Biochemist: The target is a LytTR family transcriptional regulator from Emticicia, with this sequence: METKIRKPHRTHTKLLFKASENIVRLEANINYTTFILNGGKQKVMSYTLKMYDTILPHSFIRVNRSCIVNVNFIANLNFDHKTVVLKDGTEILISRRRLEAVRQNTLAVA

The starting antibody Fv, numbered sequentially along each chain, is: VH: QVQLQQSGTELMRPGASVKISCKAFGYTFTKYIINWMKQRPGQGLDWIGYIDPLFGRTTNNRKFKGKATLTVDRSSSTAYMELSSLTSEDSAVYYCARALPGPSAFDYWGQGTLVTVSA VL: DIVLTQSPTYLAVSLGQRATISCRASESVEKMDIEFLHWYQQKPGQPPKLLIYRGSELESGIPARFSGSGSRTDFTLTINPVETDDVATYYCQQTLGKVQTFGSGTKLEIK

Predicted starting complex, target first:
């Protein structure tokens, strides 16, 4: 039997649906997901990156097994070198198997 | 303030095509998905599909496969739905609506566009 | 497709009393503790208006006499107290499935 205290609000719901433009990227941390926010703040959530992949807003793309990026924070995208460079200077490798999906999900971003 | 303004009533003949517009005001057009719905008189709502204005991608309800084509013009912040090969079954009010980020509710709707198809 | 069954189809309630509208989904509309079930009000000649989103969140500008509850497959919209302005058709919607769907509607009337 389990008694749960009702939460006054859900942190990831607020981030995902009301403040998603402040999310730079999501990173896997074992069985947790770290939300990296604009300005460098971080929030750790108890759901896996795979689970977030199913409900994220349309501007988020999975680039490798450990990282999902917000396309609005991409500074440079180089498919020849399989790299995404974010506006904060972070460089992320695009996994070989995800290259086509990343290309398709960034076609309209001029 | 956020507003979706749709084009006016369309009186059409069977076999024709019609293109309905949905112009967005008061927000960044590419941040939100535009959904389209069909409502026949006295009936409920059918989801036709959505278009992602940022990527230009569409997802359509299979019920409307080949019937509805969704497009956007980012420069005018306008979404379009074209209905082809019109029949009397296409007579309805059509709505556009903005979705909150993610698989979310529709917080702002256009006023609706009546399409009437008569012989 | 996820079928949403609303009950009752028609509901007559006296002014000042409580109206309760049910929406049952053919499969769970919950993922990651988020209910992808929403409620709309529609008056004749008008577009639907968002009342409640994610099962229980009250939309900005909607009176507190509207509330939503439930989880997974069973959801309730409550209007308490009912006022004359509430005469409308109410729809539930799910946005979790590949095909988004609406309930068939509940028409609220004043006795």
């Amino acid at each position: 039997m389990e008694t749960k205290i009702r939460k006054p609000h859900r942190t990831h719901t607020k981030l995902l649906f009301k403040a998603s433009e402040n999310i730079v990227r999501l990173e896997a941390n074992i069985n947790y997901t770290t939300f990296i926010l604009n300005g460098g703040k971080q929030k750790v959530m108890s759901y896996t990156l795979k689970m977030y992949d199913t409900i994220l807003p349309h501007s988020f793309i999975r680039v490798n097994r450990s990282c999902i990026v917000n396309v609005n924070f991409i500074a440079n995208l180089n498919f020849d070198h399989k790299t995404v460079v974010l506006k904060d200077g972070t460089e992320i490798l695009i996994s070989r198997r995800r290259l086509e999906a990343v290309r398709q999900n960034t076609l309209a971003v001029a | 303030q956020v507003q979706l303004q749709q084009s006016g009533t369309e009186l059409m003949r069977p076999g024709a095509s019609v293109k309905i517009s949905c112009k967005a005001f008061g927000y960044t057009f590419t941040k939100y998905i535009i959904n389209w719905m069909k409502q026949r008189p006295g009936q409920g709502l059918d989801w036709i599909g959505y278009i992602d204005p940022l990527f230009g991608r569409t997802t359509n309800n299979r019920k409307f496969k080949g019937k509805a084509t969704l497009t956007v013009d980012r420069s005018s912040s306008t979404a379009y739905m074209e209905l082809s090969s019109l029949t009397s079954e296409d007579s309805a009010v059509y709505y556009c609506a903005r979705a909150l980020p993610g698989p979310s509710a529709f917080d702002y709707w256009g006023q609706g566009t009546l399409v009437t198809v008569s012989a | 497709d996820i079928v949403l069954t609303q009950s009752p189809t028609y509901l007559a309630v006296s002014l000042g009393q409580r109206a309760t509208i049910s929406c049952r989904a053919s499969e769970s509309v919950e993922k990651m503790d988020i209910e992808f079930l929403h409620w709309y009000q529609q008056k004749p000649g008008q577009p639907p208006k968002l009342l409640i989103y994610r099962g229980s969140e009250l939309e900005s500008g909607i009176p507190a006499r509207f509330s939503g509850s439930g989880s997974r497959t069973d959801f309730t919209l409550t209007i308490n107290p009912v006022e004359t302005d509430d005469v409308a058709t109410y729809y539930c919607q799910q946005t979790l499935g590949k095909v988004q769907t609406f309930g068939s509607g509940t028409k609220l009337e004043i006795k």

Structural biologist: Every structure and outcome here reflects how a prediction model sees the interface, and none is a laboratory measurement.

Biochemist: What does VH L54V, in CDR-H2, do?

Structural biologist: It is predicted to diminish binding, so the starting design remains the incumbent, our best so far. The leucine only grazes target S59, V71 and A108, yet with valine the Fv cannot be placed confidently. Such light contacts do not explain the loss.

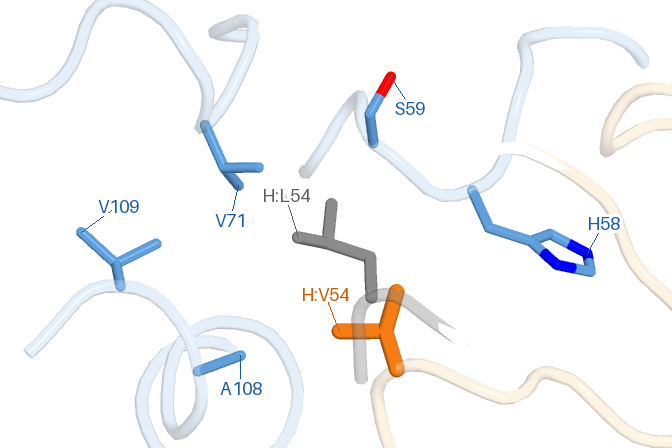
VH L54V near target H58, S59, V71, A108 and V109, with the old side chain gray, the new one orange and target residues blue. The close-ups each come from a single predicted structure, whose polar contacts are dashed; some don't hold up in repeat predictions, and the text doesn't count them.

Biochemist: What about VH G102D, in CDR-H3?

Structural biologist: That is also predicted to diminish binding. The glycine brushes target F17, I55 and P57, and the variant has no reliable pose. Those neighbors are nonpolar, so a carboxylate may give up its water without finding a partner.

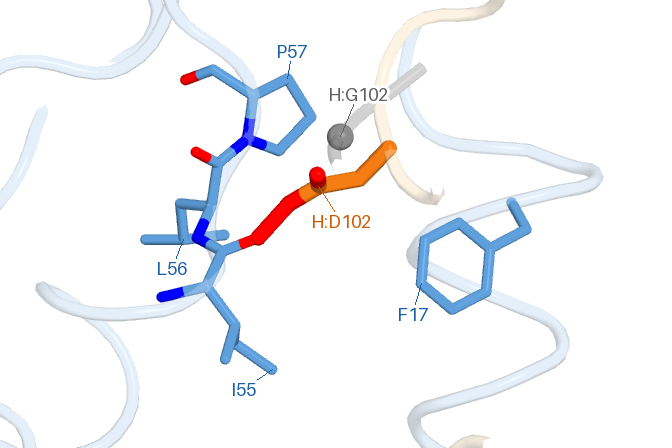
VH G102D beside target F17, I55, L56 and P57.

Biochemist: And VH R57K in CDR-H2 with VL F36W in CDR-L1?

Structural biologist: The pair is predicted to diminish binding. In the incumbent, VH R57 hydrogen-bonds to target N105, and VL F36 rests against target F17 and I55. The variant's placement is uncertain. Lysine may miss the hydrogen bond or tryptophan may crowd the patch, but I cannot separate the two.

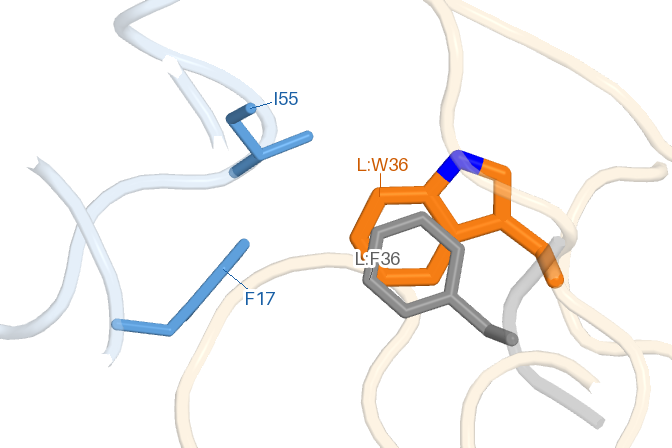
VL F36W with target F17 and I55.

Biochemist: How does VH I33D in CDR-H1 fare alongside VL M32I in CDR-L1?

Structural biologist: This variant is predicted to boost binding and becomes the incumbent. Where VH I33 simply packs against target H58, aspartate forms a hydrogen bond, a natural pairing for a carboxylate and a histidine ring. VL I32 keeps methionine's contacts with target H12, Y47, M51, Y52 and I55, including a backbone hydrogen bond to Y47. The new bond is a plausible cause, though either substitution could contribute.

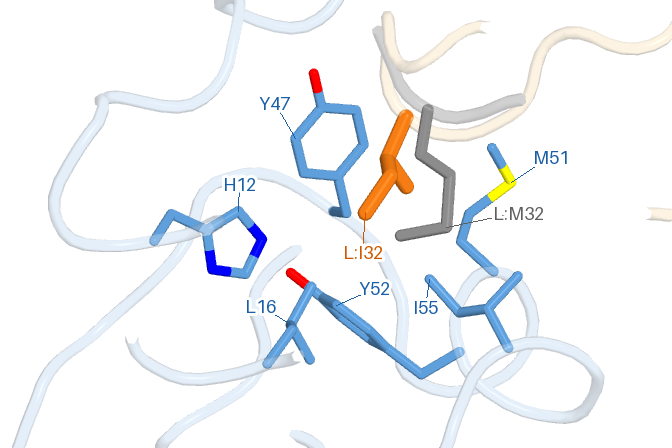
VL M32I among target H12, L16, Y47, M51, Y52 and I55.

Biochemist: From there, what happens with VH P101D in CDR-H3 and VL F36L?

Structural biologist: They are predicted to diminish binding sharply, and neither is kept. VH P101 lies against target P57, and VL F36 against target F17 and I55. No convincing complex emerges once they are replaced. Adding charge, loosening the loop and removing an aromatic ring could each weaken this nonpolar fit.

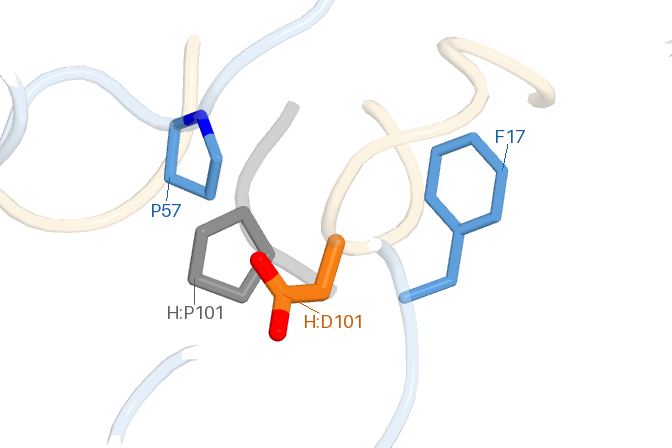
VH P101D near target F17 and P57.

Biochemist: What if VL position 32 changes again, with I32V?

Structural biologist: Valine is predicted to boost binding, and it joins VH D33 in the incumbent. It gives up target I55 but still packs against H12, Y47, M51 and Y52, while the backbone hydrogen bond moves from target Y47 to H12. My inference is that one less carbon lets the loop settle more comfortably.

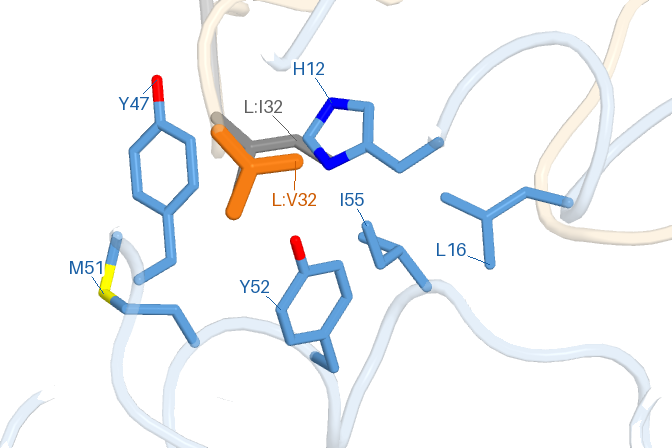
VL I32V among target H12, L16, Y47, M51, Y52 and I55.

Biochemist: How does VH D33N compare?

Structural biologist: It is predicted to diminish binding, so aspartate stays. The hydrogen bond to target H58 disappears, and asparagine finds no lasting contact. Since the two side chains are nearly the same size, this suggests that the charged carboxylate is the better partner for that histidine.

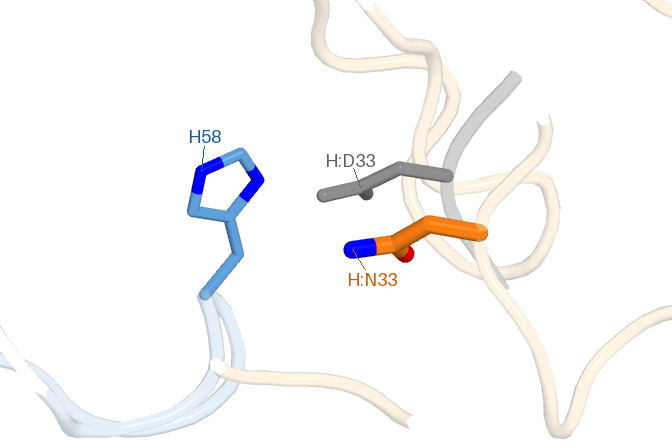
VH D33N beside target H58.

Biochemist: Suppose VH L54V is combined with VH G102V?

Structural biologist: Together they are predicted to diminish binding, and the incumbent stands. VH position 54 skims target A108 either way. VH V102 packs against target F17, L56 and P57, where glycine only brushes I55, L56 and P57.

Other contacts shift too. VH P103 moves from target I55 to F17, VL V32 loses target Y52, and VL F36 loses target F17. Meanwhile VH R57 gains packing with target H58, and VL K31 with target I55. The rearrangement may cost more than it returns.

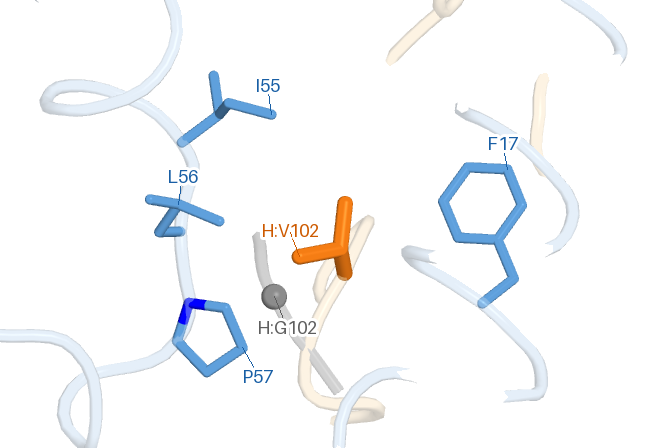
VH G102V with target F17, I55, L56 and P57.

Biochemist: What comes of VH P103Q, in CDR-H3, with VL F36Y?

Structural biologist: This combination is predicted to diminish binding greatly. Both original residues touch target I55, and VL F36 also meets target F17. The variant has no dependable pose. Each substitution brings a polar group to a hydrophobic patch, and losing proline may also relax the loop, so either could be responsible.

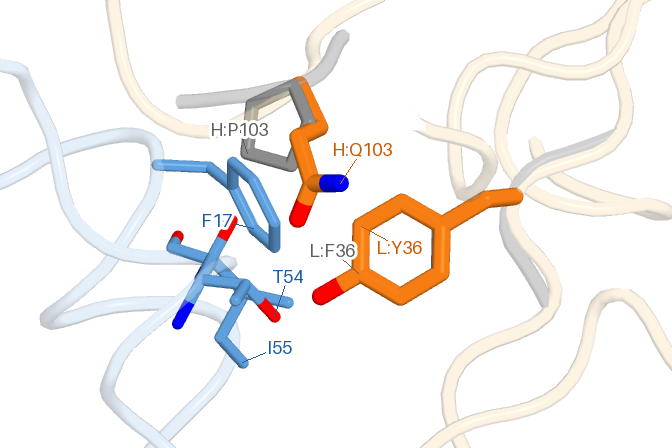
VL F36Y and VH P103Q, laid onto the earlier design's pose, with target F17, T54 and I55.

Biochemist: And VL K31M, in CDR-L1?

Structural biologist: Predicted binding is about the same, so lysine is retained. Lysine packs against target M51 and hydrogen-bonds to T54, whereas methionine packs against target M51, T54 and I55. Elsewhere, VH F55 loses target N105. Extra nonpolar contact may roughly offset the missing hydrogen bond.

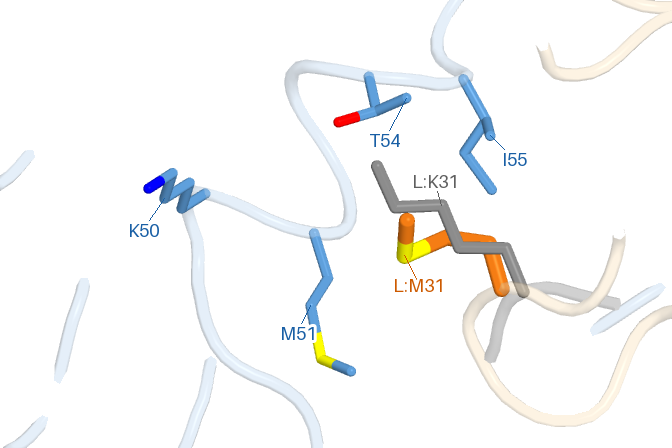
VL K31M near target K50, M51, T54 and I55.

Biochemist: What about VH P103L together with VL I34F in CDR-L1?

Structural biologist: They are predicted to diminish binding and are dropped. VH L103 keeps target I55 and adds T54. VL F34 keeps target H12 and F17 and adds P8, T13 and L16. However, VL V32 trades its packing against target H12 for I55, and VH Y50 loses a hydrogen bond to target H58. The larger side chains touch more of the target but seem to disturb the fit elsewhere.

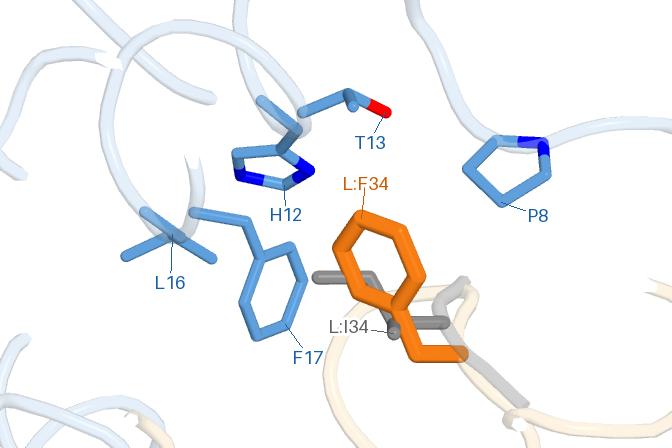
VL I34F with target P8, H12, T13, L16 and F17.

Biochemist: What does VH L54V do alone on the present incumbent?

Structural biologist: It is predicted to leave binding essentially unchanged, and leucine stays. Either residue makes only glancing contact with target A108. The same substitution is unfavorable in the starting design, so its effect appears to depend on the surrounding sequence. It also seems insufficient by itself to explain the loss when paired with VH G102V.

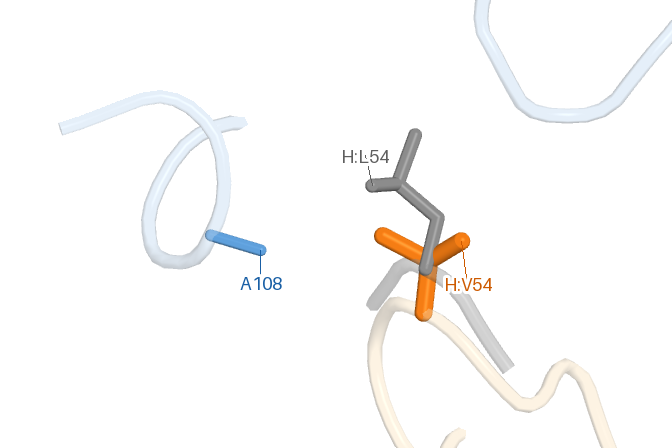
VH L54V beside target A108.

Biochemist: How about VH F55V, in CDR-H2, with VL V32R?

Structural biologist: That variant is predicted to diminish binding severely. VH F55 spreads across target H58, S59, V71, N105, A108 and V109, while VL V32 nestles among target H12, Y47, M51 and Y52. With both replaced, the model finds no trustworthy arrangement. Valine probably cannot cover the ring's surface, and arginine may be too long and charged for its site, though neither effect is isolated.

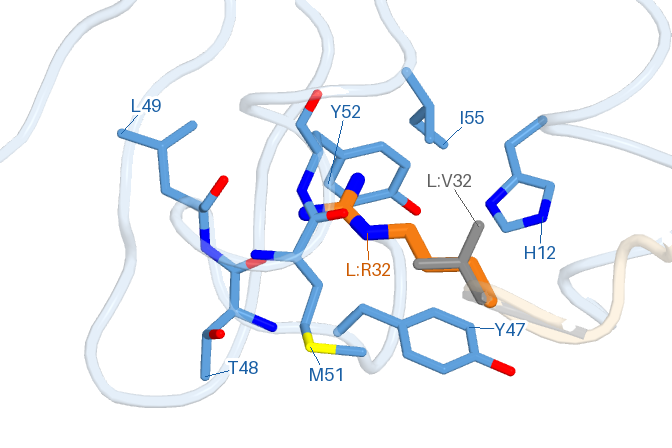
VL V32R, laid onto the earlier design's pose, with target H12, Y47, T48, L49, M51, Y52 and I55.

Biochemist: And VH A99S with VH G102V, both in CDR-H3?

Structural biologist: These are predicted to boost binding, and both enter the incumbent. VH V102 again replaces glycine's faint contacts with packing against target F17, L56 and P57. VH position 99 has no persistent target contact as either residue. VH S104 gains target F17, although VH Y50 loses its hydrogen bond to target H58, and VH F55 and R57 lose packing against target N105.

Serine might help the loop accommodate valine. Still, the earlier variant containing VH G102V fares worse, so the credit belongs to the pair.

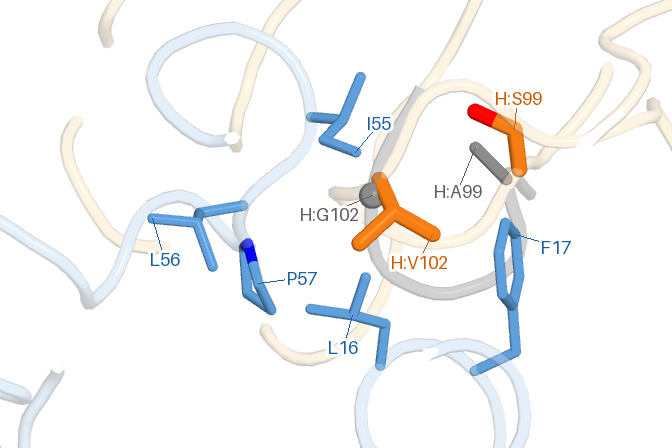
VH G102V and VH A99S with target L16, F17, I55, L56 and P57.

Biochemist: What follows from VL V32H plus VL R54L, in CDR-L2?

Structural biologist: They are predicted to diminish binding by a wide margin. In the incumbent, VL V32 sits against target H12, Y47, M51 and Y52, with a backbone hydrogen bond to H12, and VL R54 lies along target T13 and F17. The variant cannot be positioned with confidence. Histidine may be too bulky or polar, and leucine may lack arginine's reach.

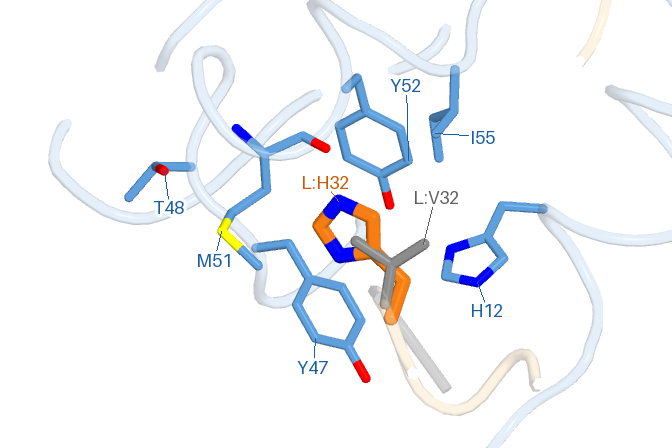
VL V32H, laid onto the earlier design's pose, with target H12, Y47, T48, M51, Y52 and I55.

Biochemist: What is the effect of VL K31G?

Structural biologist: Glycine is predicted to diminish binding steeply, so lysine remains. The substitution removes the side chain that meets target M51 and T54, and no credible pose results. Because methionine is tolerated here in an earlier incumbent, lost packing or a floppier backbone is a likelier cause than lost charge.

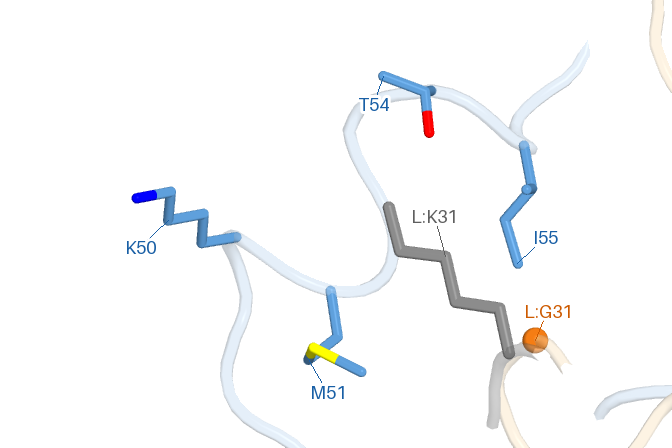
VL K31G, laid onto the earlier design's pose, with target K50, M51, T54 and I55.

Biochemist: Which design comes out best overall?

Structural biologist: The one carrying VH I33D, A99S and G102V, plus VL M32V, reached by way of isoleucine. Together these are predicted to boost binding greatly over the start, with moderate confidence in the modelled interface. Its sequence is: VH: QVQLQQSGTELMRPGASVKISCKAFGYTFTKYDINWMKQRPGQGLDWIGYIDPLFGRTTNNRKFKGKATLTVDRSSSTAYMELSSLTSEDSAVYYCARSLPVPSAFDYWGQGTLVTVSA VL: DIVLTQSPTYLAVSLGQRATISCRASESVEKVDIEFLHWYQQKPGQPPKLLIYRGSELESGIPARFSGSGSRTDFTLTINPVETDDVATYYCQQTLGKVQTFGSGTKLEIK

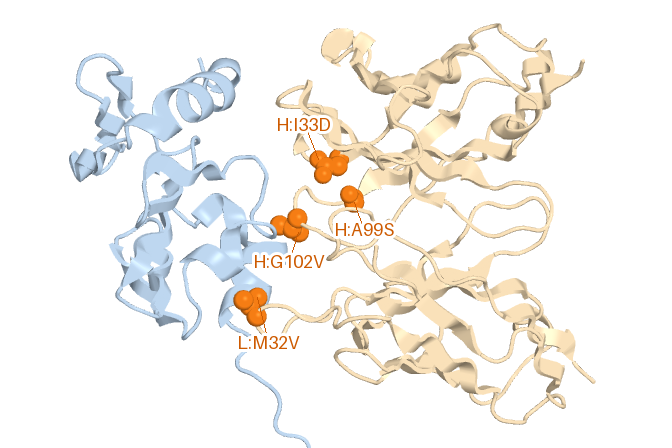
The whole final complex, with the target pale blue, the binder pale orange and side chains that differ from the start as orange spheres.

Biochemist: So what does this target want from a binder?

Structural biologist: Around target H58, the predictions favor aspartate at VH 33 as a hydrogen-bond partner. The aromatic VH Y50 and F55 pack alongside, and VH R57 hydrogen-bonds to target N105 and the H58 backbone.

Across target F17, I55, L56 and P57, they favor close nonpolar packing from VH P101 and P103, VL I34 and F36, and VH V102 when accompanied by VH S99. Among target H12, Y47, M51 and Y52, they prefer a compact valine at VL 32. Next to it, VL 31 does best with a long side chain, lysine or methionine, reaching target M51 and T54.

The predictions argue against asparagine at VH 33, aspartate at VH 102 and glycine at VL 31. Variants that replace the CDR-H3 prolines, VH F55 or VL F36, or put a large polar residue at VL 32, also fare poorly, though that evidence comes only from paired substitutions. Added bulk is favored only where the rest of the interface appears able to accommodate it.